Engineer: How does an antibody grip a surface where hydrophobic side chains and an exposed strand lie among charges of both signs? That is the problem at this site on the creatinase N-terminal domain-containing protein from a Dehalococcoidia bacterium.

The target sequence is MANRLERLRSQLAQSGLDAILISQGENRRYLSGFTGSAGFLLISHDRAILATDFRYVEQARAEAPDFEIVRMQGAPSEWFPTLVSDLDVQKLGFEG

The starting antibody Fv is VH: EVQLVESGGGLVQPGGSLRLSCAASGFTFSESDIHWVRQAPGKGLEWVASINVYSGATSYADSVKGRFTISADTSKNTAYLQMNSLRAEDTAVYYCARPGDWIYLGELTYWGQGTLVTVSS VL: DIQMTQSPSSLSASVGDRVTITCRASQSTTNVAAWYQQKPGKAPKLLIYSTSRLQSGVPSRFSGSRSGTDFTLTISSLQPEDFATYYCQQAPGGASARLTFGQGTKVEIK

Predicted structure:
Amino acid sequence: MANRLERLRSQLAQSGLDAILISQGENRRYLSGFTGSAGFLLISHDRAILATDFRYVEQARAEAPDFEIVRMQGAPSEWFPTLVSDLDVQKLGFEG
Amino acid sequence: EVQLVESGGGLVQPGGSLRLSCAASGFTFSESDIHWVRQAPGKGLEWVASINVYSGATSYADSVKGRFTISADTSKNTAYLQMNSLRAEDTAVYYCARPGDWIYLGELTYWGQGTLVTVSS
Amino acid sequence: DIQMTQSPSSLSASVGDRVTITCRASQSTTNVAAWYQQKPGKAPKLLIYSTSRLQSGVPSRFSGSRSGTDFTLTISSLQPEDFATYYCQQAPGGASARLTFGQGTKVEIK
């Protein structure tokens, strides 16, 4: 898992991106080990965040120990800008 | 408004037992984490225990493992700390606390006002 | 468990002074810390979360930062209401629900 994050971070640097949003379940599991059906990864050069809902918080804690667990609550417009601001992200990439 | 109200503190002899309650309101209790943090007189903060109310998963500080049990009753919106085999060093104000609503789970945004437990002969 | 070593244990300062409090984590297993303010007879109050983010309603004179395993709380211009005890807390990355507090720093009026 850590090796996969380092390779992803090299790609971020090469692409001039500050962070990448990972929303596809297969990619989320590959990078984090999290097997739950809901959530995102938001990965920058020095942060790795797994956002999920209350059903998966404890599972995420167990399965993704290298990620900071964030609980999604309410509409994305209420929390996503704050999360992106926390990472000081100016250029955000997406999978695929 | 989020509120956490502790109760059940009092004077107890060494070796005795006491159950603390944390009555919660203003949020969805069944989806929350609840923590107990204590503070001995004139001393700093010490984390004691936590529960993920949804899953029932619990964690304990080494200083209380085997003696304290955290639990939650969603029908009453109340968390509990059952304290057994009490020692003088368990004397403290006991706070319940929870993380914030919407992003982070490692920081305690909401705190009760505490309940005093005194363990003395 | 991760230990947080907080310094200084106390300090005296005047209104208007710049105050700096440091916590060192015993391990580099997380990149985040929280800071709390506590006044006598009151519950702790969260000031800073995620190392550098101000909790709602906290004045902008408070700031947090990190260098390696060292976390810093700064008050840029101390006000009368800032005389209190401050605690750092390790907010471990990922799985752990276990929390660890620093020993506290009492900020007193000079």
């Amino acid at each position: 898992m850590a090796n996969r994050l380092e390779r992803l971070r090299s790609q971020l640097a090469q692409s001039g991106l500050d962070a990448i949003l990972i929303s596809q379940g297969e990619n989320r599991r590959y990078l984090s080990g999290f097997t739950g059906s809901a959530g995102f990864l938001l990965i920058s050069h020095d942060r790795a965040i797994l956002a999920t809902d209350f059903r998966y918080v404890e599972q995420a804690r167990a399965e993704a120990p290298d990620f900071e667990i964030v609980r999604m609550q309410g509409a994305p417009s209420e929390w996503f800008p704050t999360l992106v601001s926390d990472l000081d992200v100016q250029k955000l990439g997406f999978e695929g | 408004e989020v509120q956490l109200v502790e109760s059940g503190g009092g004077l107890v002899q060494p070796g005795g037992s006491l159950r603390l309650s944390c009555a919660a309101s203003g949020f969805t209790f069944s989806e929350s984490d609840i923590h107990w943090v204590r503070q001995a007189p004139g001393k700093g903060l010490e984390w004691v225990a936590s529960i993920n109310v949804y899953s029932g998963a619990t964690s304990y500080a080494d200083s209380v493992k085997g003696r304290f049990t955290i639990s939650a009753d969603t029908s009453k919106n109340t968390a509990y700390l059952q304290m057994n085999s009490l020692r003088a060093e368990d004397t403290a104000v006991y706070y319940c606390a929870r993380p914030g609503d919407w992003i982070y789970l490692g920081e305690l945004t909401y705190w009760g006002q505490g309940t005093l437990v005194t363990v003395s002969s | 468990d991760i230990q947080m070593t907080q310094s200084p244990s106390s300090l005296s300062a005047s209104v208007g002074d710049r105050v700096t409090i440091t916590c060192r984590a015993s391990q580099s297993t997380t990149n985040v810390a929280a800071w709390y303010q506590q006044k006598p007879g009151k519950a702790p109050k969260l000031l800073i979360y995620s190392t550098s983010r101000l909790q709602s309603g906290v004045p902008s004179r408070f700031s947090g930062s990190r260098s390696g395993t060292d976390f810093t709380l700064t008050i840029s211009s101390l006000q009368p209401e800032d005389f209190a005890t401050y605690y750092c807390q390790q907010a471990p990355g990922g799985a752990s629900a276990r929390l660890t507090f620093g020993q506290g720093t009492k900020v007193e009026i000079k």

Analyst: Every structure and outcome here is a computed prediction, and none rests on a binding measurement. Numbering runs sequentially along each chain, not by an antibody scheme.

Engineer: The first trial makes heavy-chain L105I and T109D, both in CDR-H3. What happens?

Analyst: Predicted affinity rises, and this becomes the current lead. Leucine lies against target V57 and R71; in a shifted pose, isoleucine also reaches I69 and V70. Its branching may suit that hydrophobic stretch of strand. Heavy-chain 109 has no consistent target contact either way, but an indirect contribution remains possible.

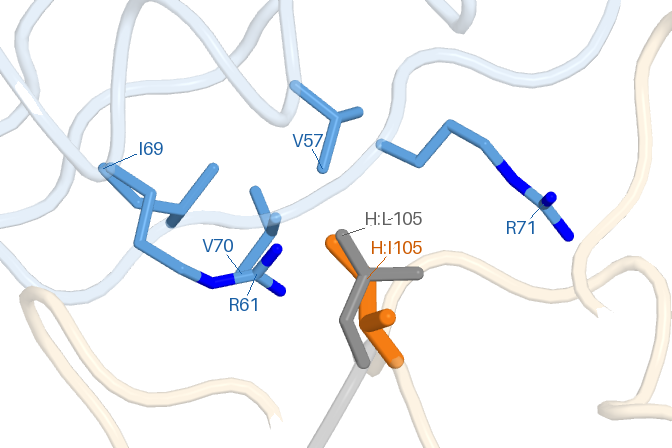
Heavy-chain L105I, with the old side chain gray, the new one orange, and target V57, R61, I69, V70 and R71 blue. Only one of the repeated predictions is pictured each time, with dashes for its possible hydrogen bonds; some don't hold up in repeat predictions, and the text doesn't count them.

Engineer: What about heavy-chain N52S and Y54Q in CDR-H2, with Y104A in CDR-H3?

Analyst: The variant scores far below the current lead and has no reliable pose. In the lead, heavy-chain Y54 rests on target F54 and R55, while heavy-chain Y104 covers target V70 and hydrogen-bonds to D86. Losing those rings probably matters more than losing the asparagine, which only grazes target E58.

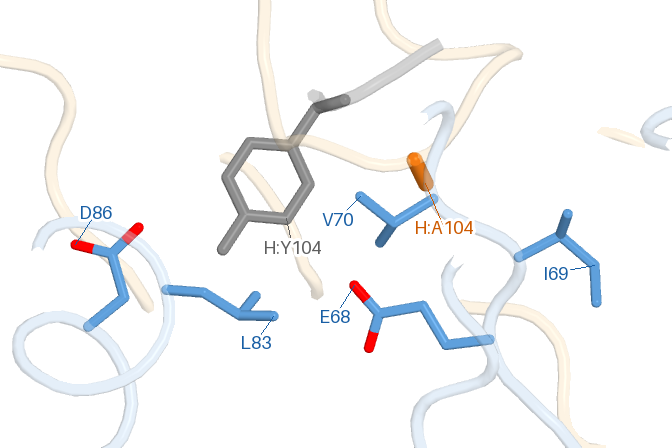
Heavy-chain Y104A beside target E68, I69, V70, L83 and D86.

Engineer: And light-chain A95I with S96G, in CDR-L3?

Analyst: They are predicted to be strongly deleterious. The alanine sits against target P65, and the serine has a backbone hydrogen bond with target R61. Added bulk beside a flexible glycine may unsettle the loop, though the new pose is too uncertain to tell.

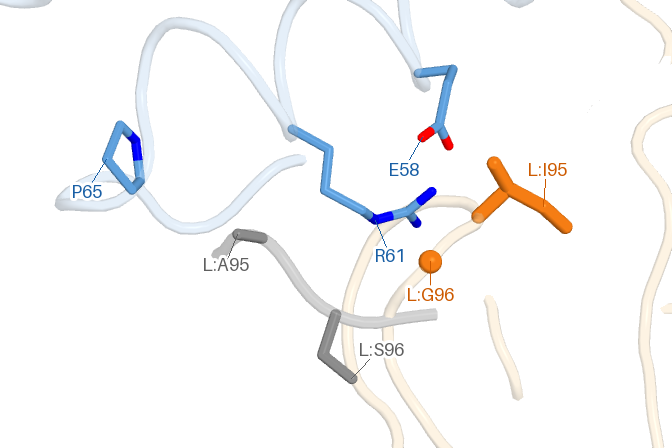
Light-chain A95I and S96G laid onto the earlier pose, near target E58, R61 and P65.

Engineer: How do heavy-chain Y54Q and S55D fare in CDR-H2?

Analyst: Predicted affinity falls sharply, and no dependable pose emerges. Glutamine removes the ring lying on target F54 and R55, while aspartate puts a negative charge where serine brushes target E58. Lost packing and repulsion are both plausible causes.

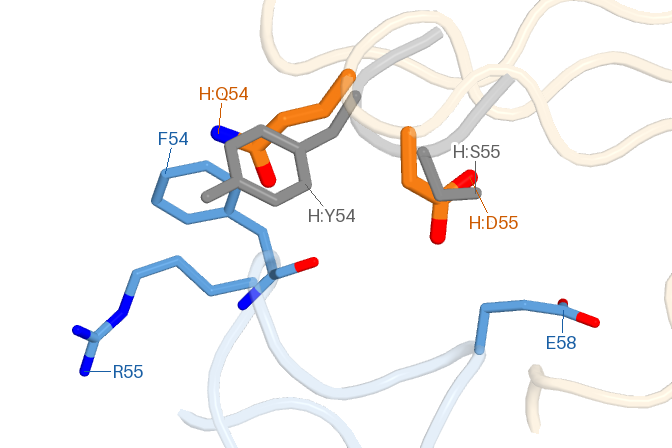
Heavy-chain Y54Q and S55D laid onto the earlier pose, with target F54, R55 and E58.

Engineer: Next are heavy-chain D101Q in CDR-H3 and light-chain R53N in CDR-L2.

Analyst: That design is predicted to bind more weakly. Heavy-chain 101 only skims target R71 and Q73 either way, but the short, neutral asparagine gives up arginine's salt bridge to target D86. The pose also shifts, and heavy-chain I103 loses its backbone pairing with target R71.

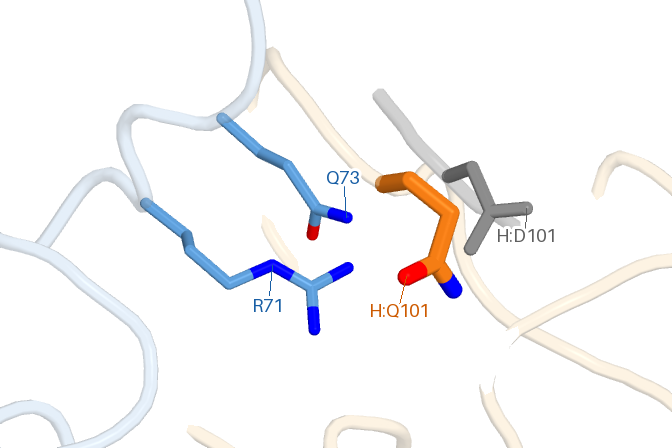
Heavy-chain D101Q near target R71 and Q73.

Engineer: What do light-chain R53K and S96T do?

Analyst: They score far below the current lead, with no trustworthy pose. The original residues bond to target D86 and R61, respectively. Lysine keeps the charge and threonine the hydroxyl, so the contacts do not readily explain so large a drop.

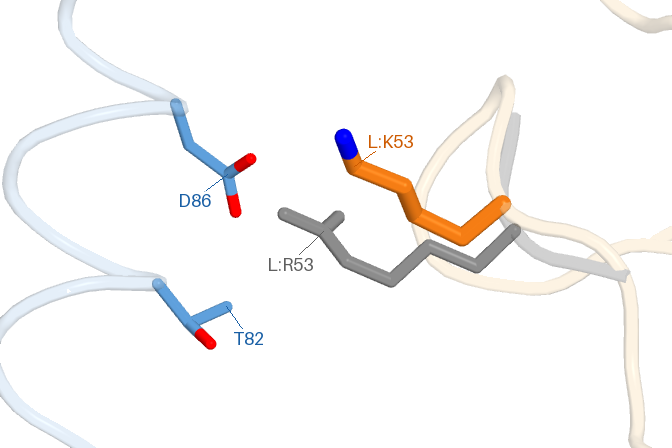
Light-chain R53K laid onto the earlier pose, beside target T82 and D86.

Engineer: Suppose heavy-chain Y54E and I105W come with light-chain S96L.

Analyst: Predicted binding is much weaker, and the antibody's placement is unresolved. Tryptophan may be too large for isoleucine's place between target V57 and the strand. The other substitutions remove the ring on target F54 and alter the residue bonded to target R61, so blame cannot be assigned.

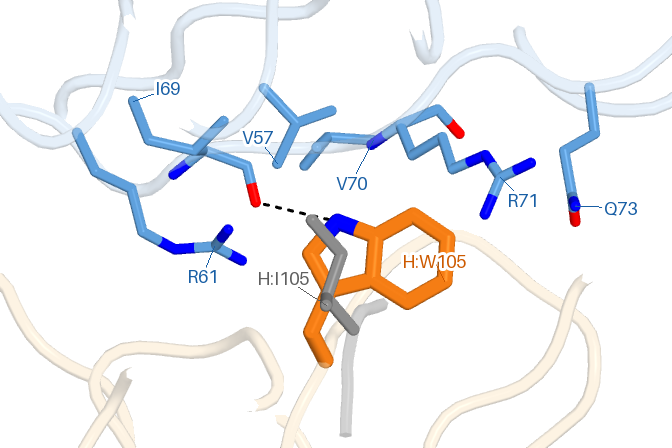
Heavy-chain I105W among target V57, R61, I69, V70, R71 and Q73.

Engineer: And heavy-chain Y54S with light-chain S96T?

Analyst: The pair is predicted to be highly deleterious, again without a credible pose. Serine is probably too small to cover target F54 and R55 as tyrosine does. However, both trials containing light-chain S96T fare badly, so branching near target R61 is also suspect.

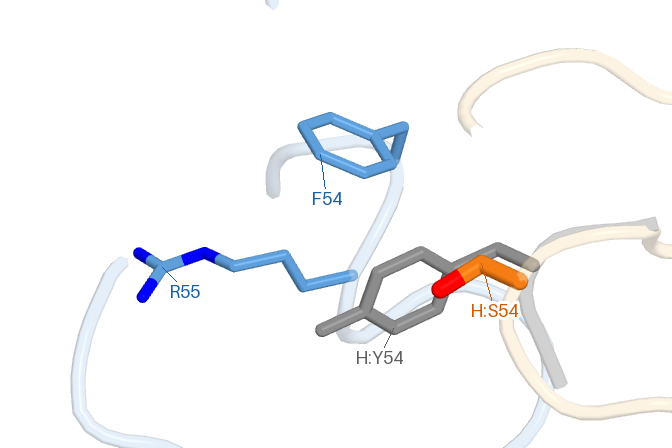
Heavy-chain Y54S facing target F54 and R55.

Engineer: What follows from heavy-chain I103Q in CDR-H3 and light-chain A95I?

Analyst: Predicted affinity falls. Heavy-chain I103 pairs its backbone with target R71 and lies against W79 and L83; glutamine only brushes target V70 and R71. Light-chain 95 trades packing on target P65 for a backbone hydrogen bond with R61. As the pose moves, heavy-chain Y104 loses its bond to target D86, suggesting a less well seated CDR-H3.

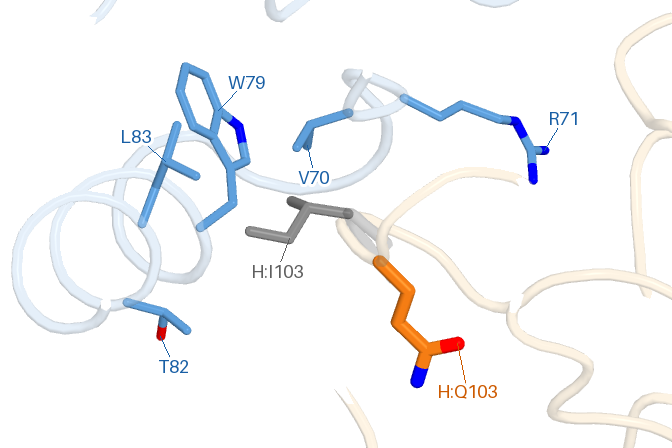
Heavy-chain I103Q with target V70, R71, W79, T82 and L83.

Engineer: How about heavy-chain S55A and I103G, plus light-chain R53K?

Analyst: This is predicted to bind more tightly and becomes the current lead. Glycine sheds isoleucine's packing but, unlike glutamine, keeps the backbone bond to target R71. The pose shifts and heavy-chain W102 settles onto target W79 and T82, perhaps using the freed room. Alanine meets target E58 more fully than serine, while lysine exchanges the salt bridge to target D86 for packing there and a hydrogen bond to S85. No substitution can take sole credit.

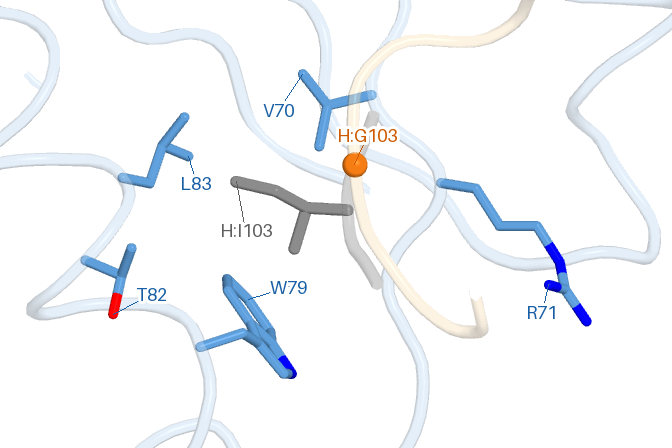
Heavy-chain I103G near target V70, R71, W79, T82 and L83.

Engineer: Take heavy-chain Y54Q with light-chain S50M in CDR-L2 and G94A in CDR-L3.

Analyst: They score below the current lead. Glutamine still touches target F54 but loses R55, while methionine increases contact with target D86. Alanine loses glycine's backbone bond to target P65, possibly because that bond needs a conformation glycine adopts more easily.

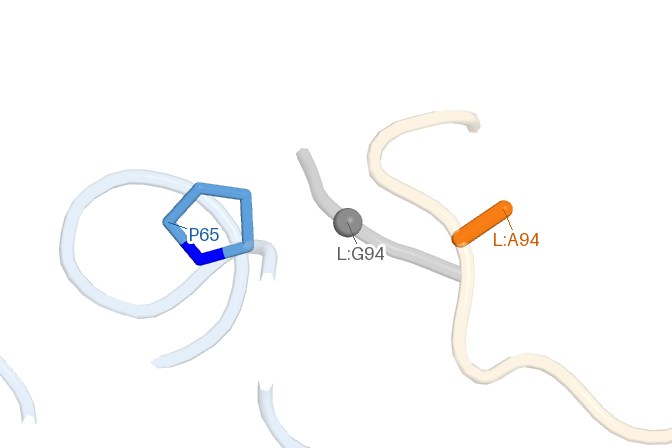
Light-chain G94A beside target P65.

Engineer: What of heavy-chain N52D, W102G and I105P?

Analyst: Predicted affinity falls steeply, leaving no clear pose. Glycine removes the ring covering target W79 and T82. Proline lacks an amide hydrogen and may disrupt the backbone pairing that isoleucine now makes with target I69. Aspartate could also repel nearby target E58.

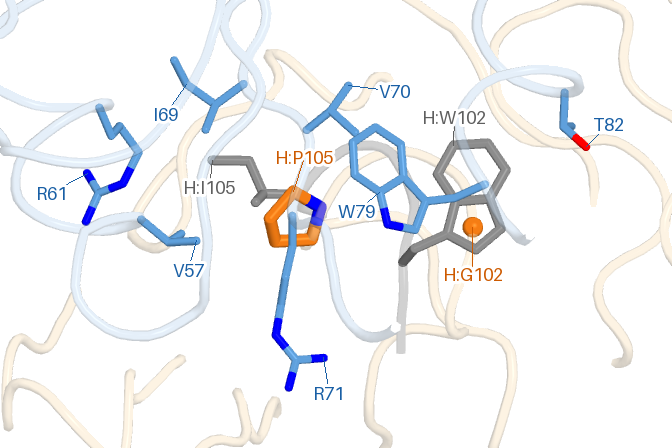
Heavy-chain I105P and W102G laid onto the earlier pose, with target V57, I69, R71, W79 and T82.

Engineer: Now consider heavy-chain G100F and D101K in CDR-H3, with light-chain N31S in CDR-L1.

Analyst: Together they are predicted to be deleterious. Phenylalanine, like glycine, hardly reaches target R71. Lysine keeps the backbone bond there but loses target Q73, and serine gains a hydrogen bond to target R47 while leaving E68. Heavy-chain I105 also loses its pairing with target I69, which may be the greater cost.

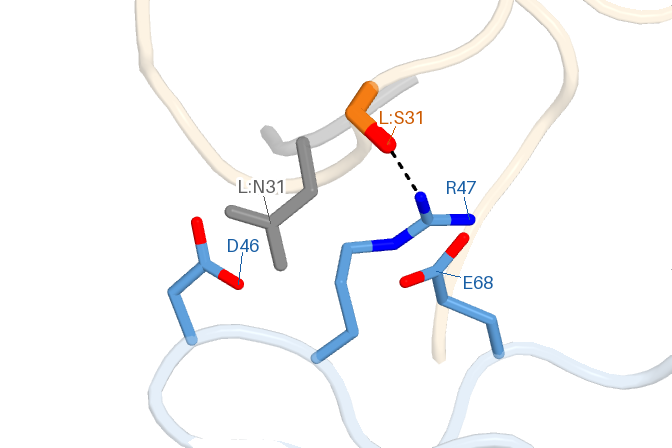
Light-chain N31S with target D46, R47 and E68.

Engineer: And heavy-chain E107Y in CDR-H3 with light-chain V32I in CDR-L1?

Analyst: The design scores above the current lead and replaces it. The larger isoleucine rests against target E68, which valine scarcely reaches. Elsewhere, heavy-chain D33 gains a salt bridge to target R61, and light-chain Y49 and S50 gain hydrogen bonds to target D86 and R47, respectively. Heavy-chain 107 makes no lasting contact before or after, so any effect there is presumably indirect.

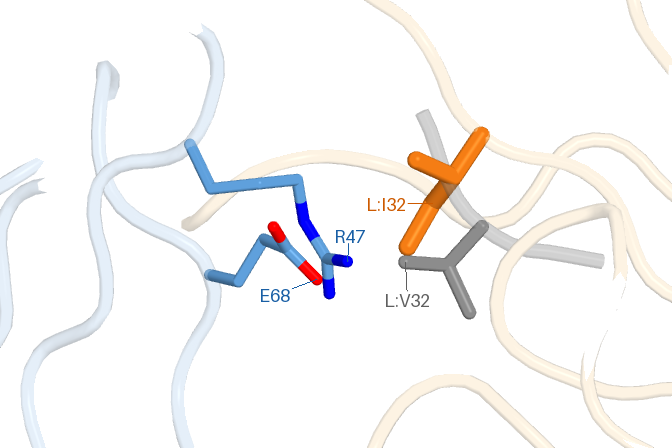
Light-chain V32I next to target R47 and E68.

Engineer: What happens with heavy-chain I105A and the light-chain framework substitution Y49N?

Analyst: The variant is predicted to bind far more weakly. Alanine retains packing and backbone pairing with target I69 but no longer reaches V57. Asparagine loses tyrosine's packing and hydrogen bond at target D86. The backbone bond apparently cannot make up for those side chains.

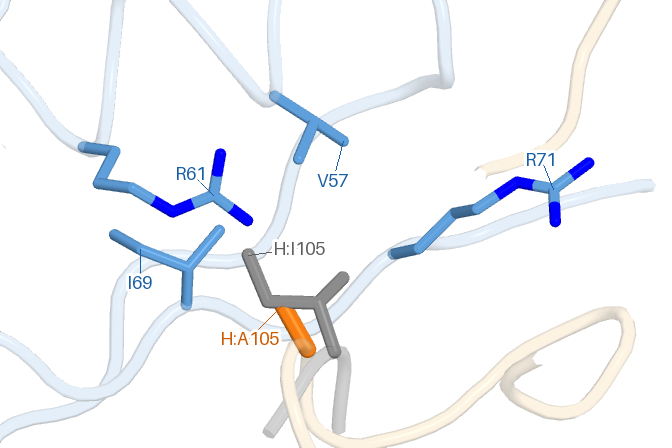
Heavy-chain I105A among target V57, R61, I69 and R71.

Engineer: How do heavy-chain Y104R and I105S compare?

Analyst: They score far below the current lead. Tyrosine covers target I49 and V70 and bonds to D86, whereas arginine merely grazes D86 despite its opposite charge. Serine gives up packing on target V57 and I69, along with the backbone pairing. Polar replacements seem poorly suited to this hydrophobic centre.

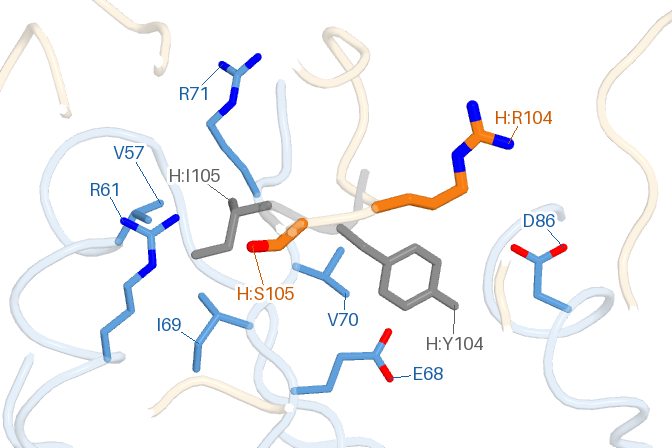
Heavy-chain Y104R and I105S with target V57, R61, I69, V70 and D86.

Engineer: And heavy-chain G100S with I105L?

Analyst: They are predicted to be roughly neutral, so the current lead stays. Serine preserves the backbone bond that glycine now makes with target R71. Leucine loses the pairing with target I69 but still covers V57 and I69 and adds R71. Either aliphatic residue seems workable, which cautions against crediting isoleucine alone in the first trial.

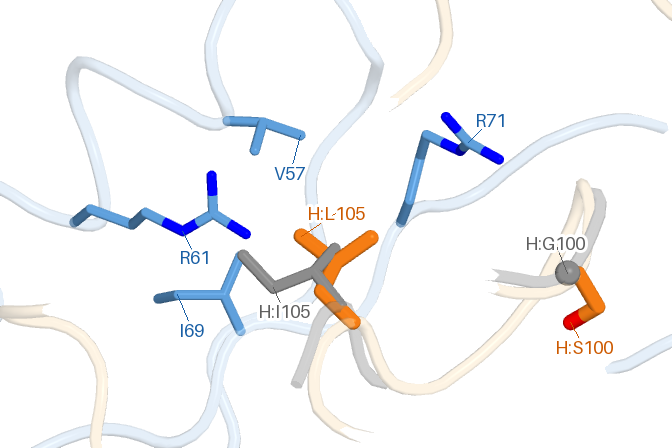
Heavy-chain I105L and G100S near target V57, R61, I69 and R71.

Engineer: What about heavy-chain E31S in CDR-H1 with light-chain G94W?

Analyst: Predicted affinity falls. Serine keeps contact with target F54 and adds a backbone bond with R71. Tryptophan leans on target P65 but loses glycine's backbone bonds to P65 and F67, and light-chain A95 loses its packing. As with alanine here, a side chain seems to hinder backbone pairing.

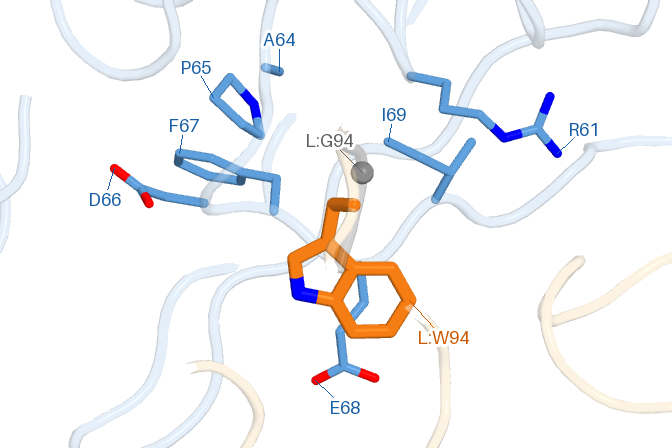
Light-chain G94W beside target R61, A64, P65, F67 and E68.

Engineer: Which design is best overall?

Analyst: It carries heavy-chain S55A, I103G, L105I, E107Y and T109D with light-chain V32I and R53K. It scores far above the start, and its predicted interface is moderately confident.

Its sequence is VH: EVQLVESGGGLVQPGGSLRLSCAASGFTFSESDIHWVRQAPGKGLEWVASINVYAGATSYADSVKGRFTISADTSKNTAYLQMNSLRAEDTAVYYCARPGDWGYIGYLDYWGQGTLVTVSS VL: DIQMTQSPSSLSASVGDRVTITCRASQSTTNIAAWYQQKPGKAPKLLIYSTSKLQSGVPSRFSGSRSGTDFTLTISSLQPEDFATYYCQQAPGGASARLTFGQGTKVEIK

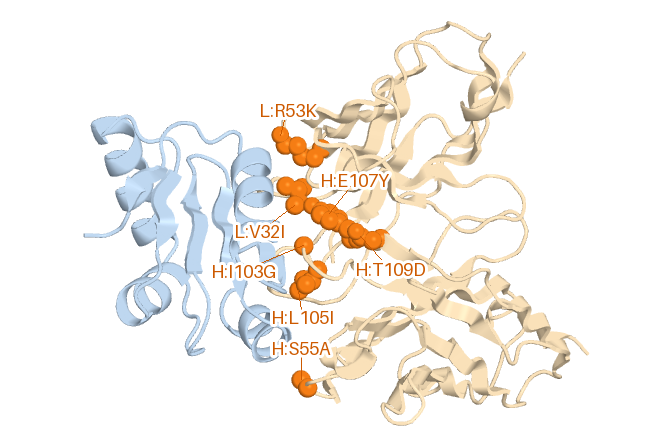
The whole final complex, with the target pale blue, the binder pale orange, and side chains that differ from the start as orange spheres.

Engineer: So what does this target want from a binder?

Analyst: The predictions favor a CDR-H3 whose backbone pairs with target I69 and R71, surrounded by hydrophobic packing. In the heavy chain, that means glycine at 103, tryptophan at 102 over target W79 and T82, and isoleucine or leucine at 105 against target V57 and I69. Heavy-chain Y104 offers a ring to target I49 and V70 and a hydrogen bond to D86.

Around that centre, they favor heavy-chain Y54 on target F54 and R55, a small neutral heavy-chain 55 beside target E58, and heavy-chain D33 opposite target R61. The light chain contributes G94 for backbone bonds to target P65 and F67, I32 against target E68, Y49 at target D86, and K53 bridging to target D88.

They disfavor removing those aromatic rings, placing acids near target E58, enlarging light-chain G94, replacing light-chain S96, or putting a tiny residue, proline or tryptophan at heavy-chain 105. Because every trial combines substitutions, each of these preferences remains an inference.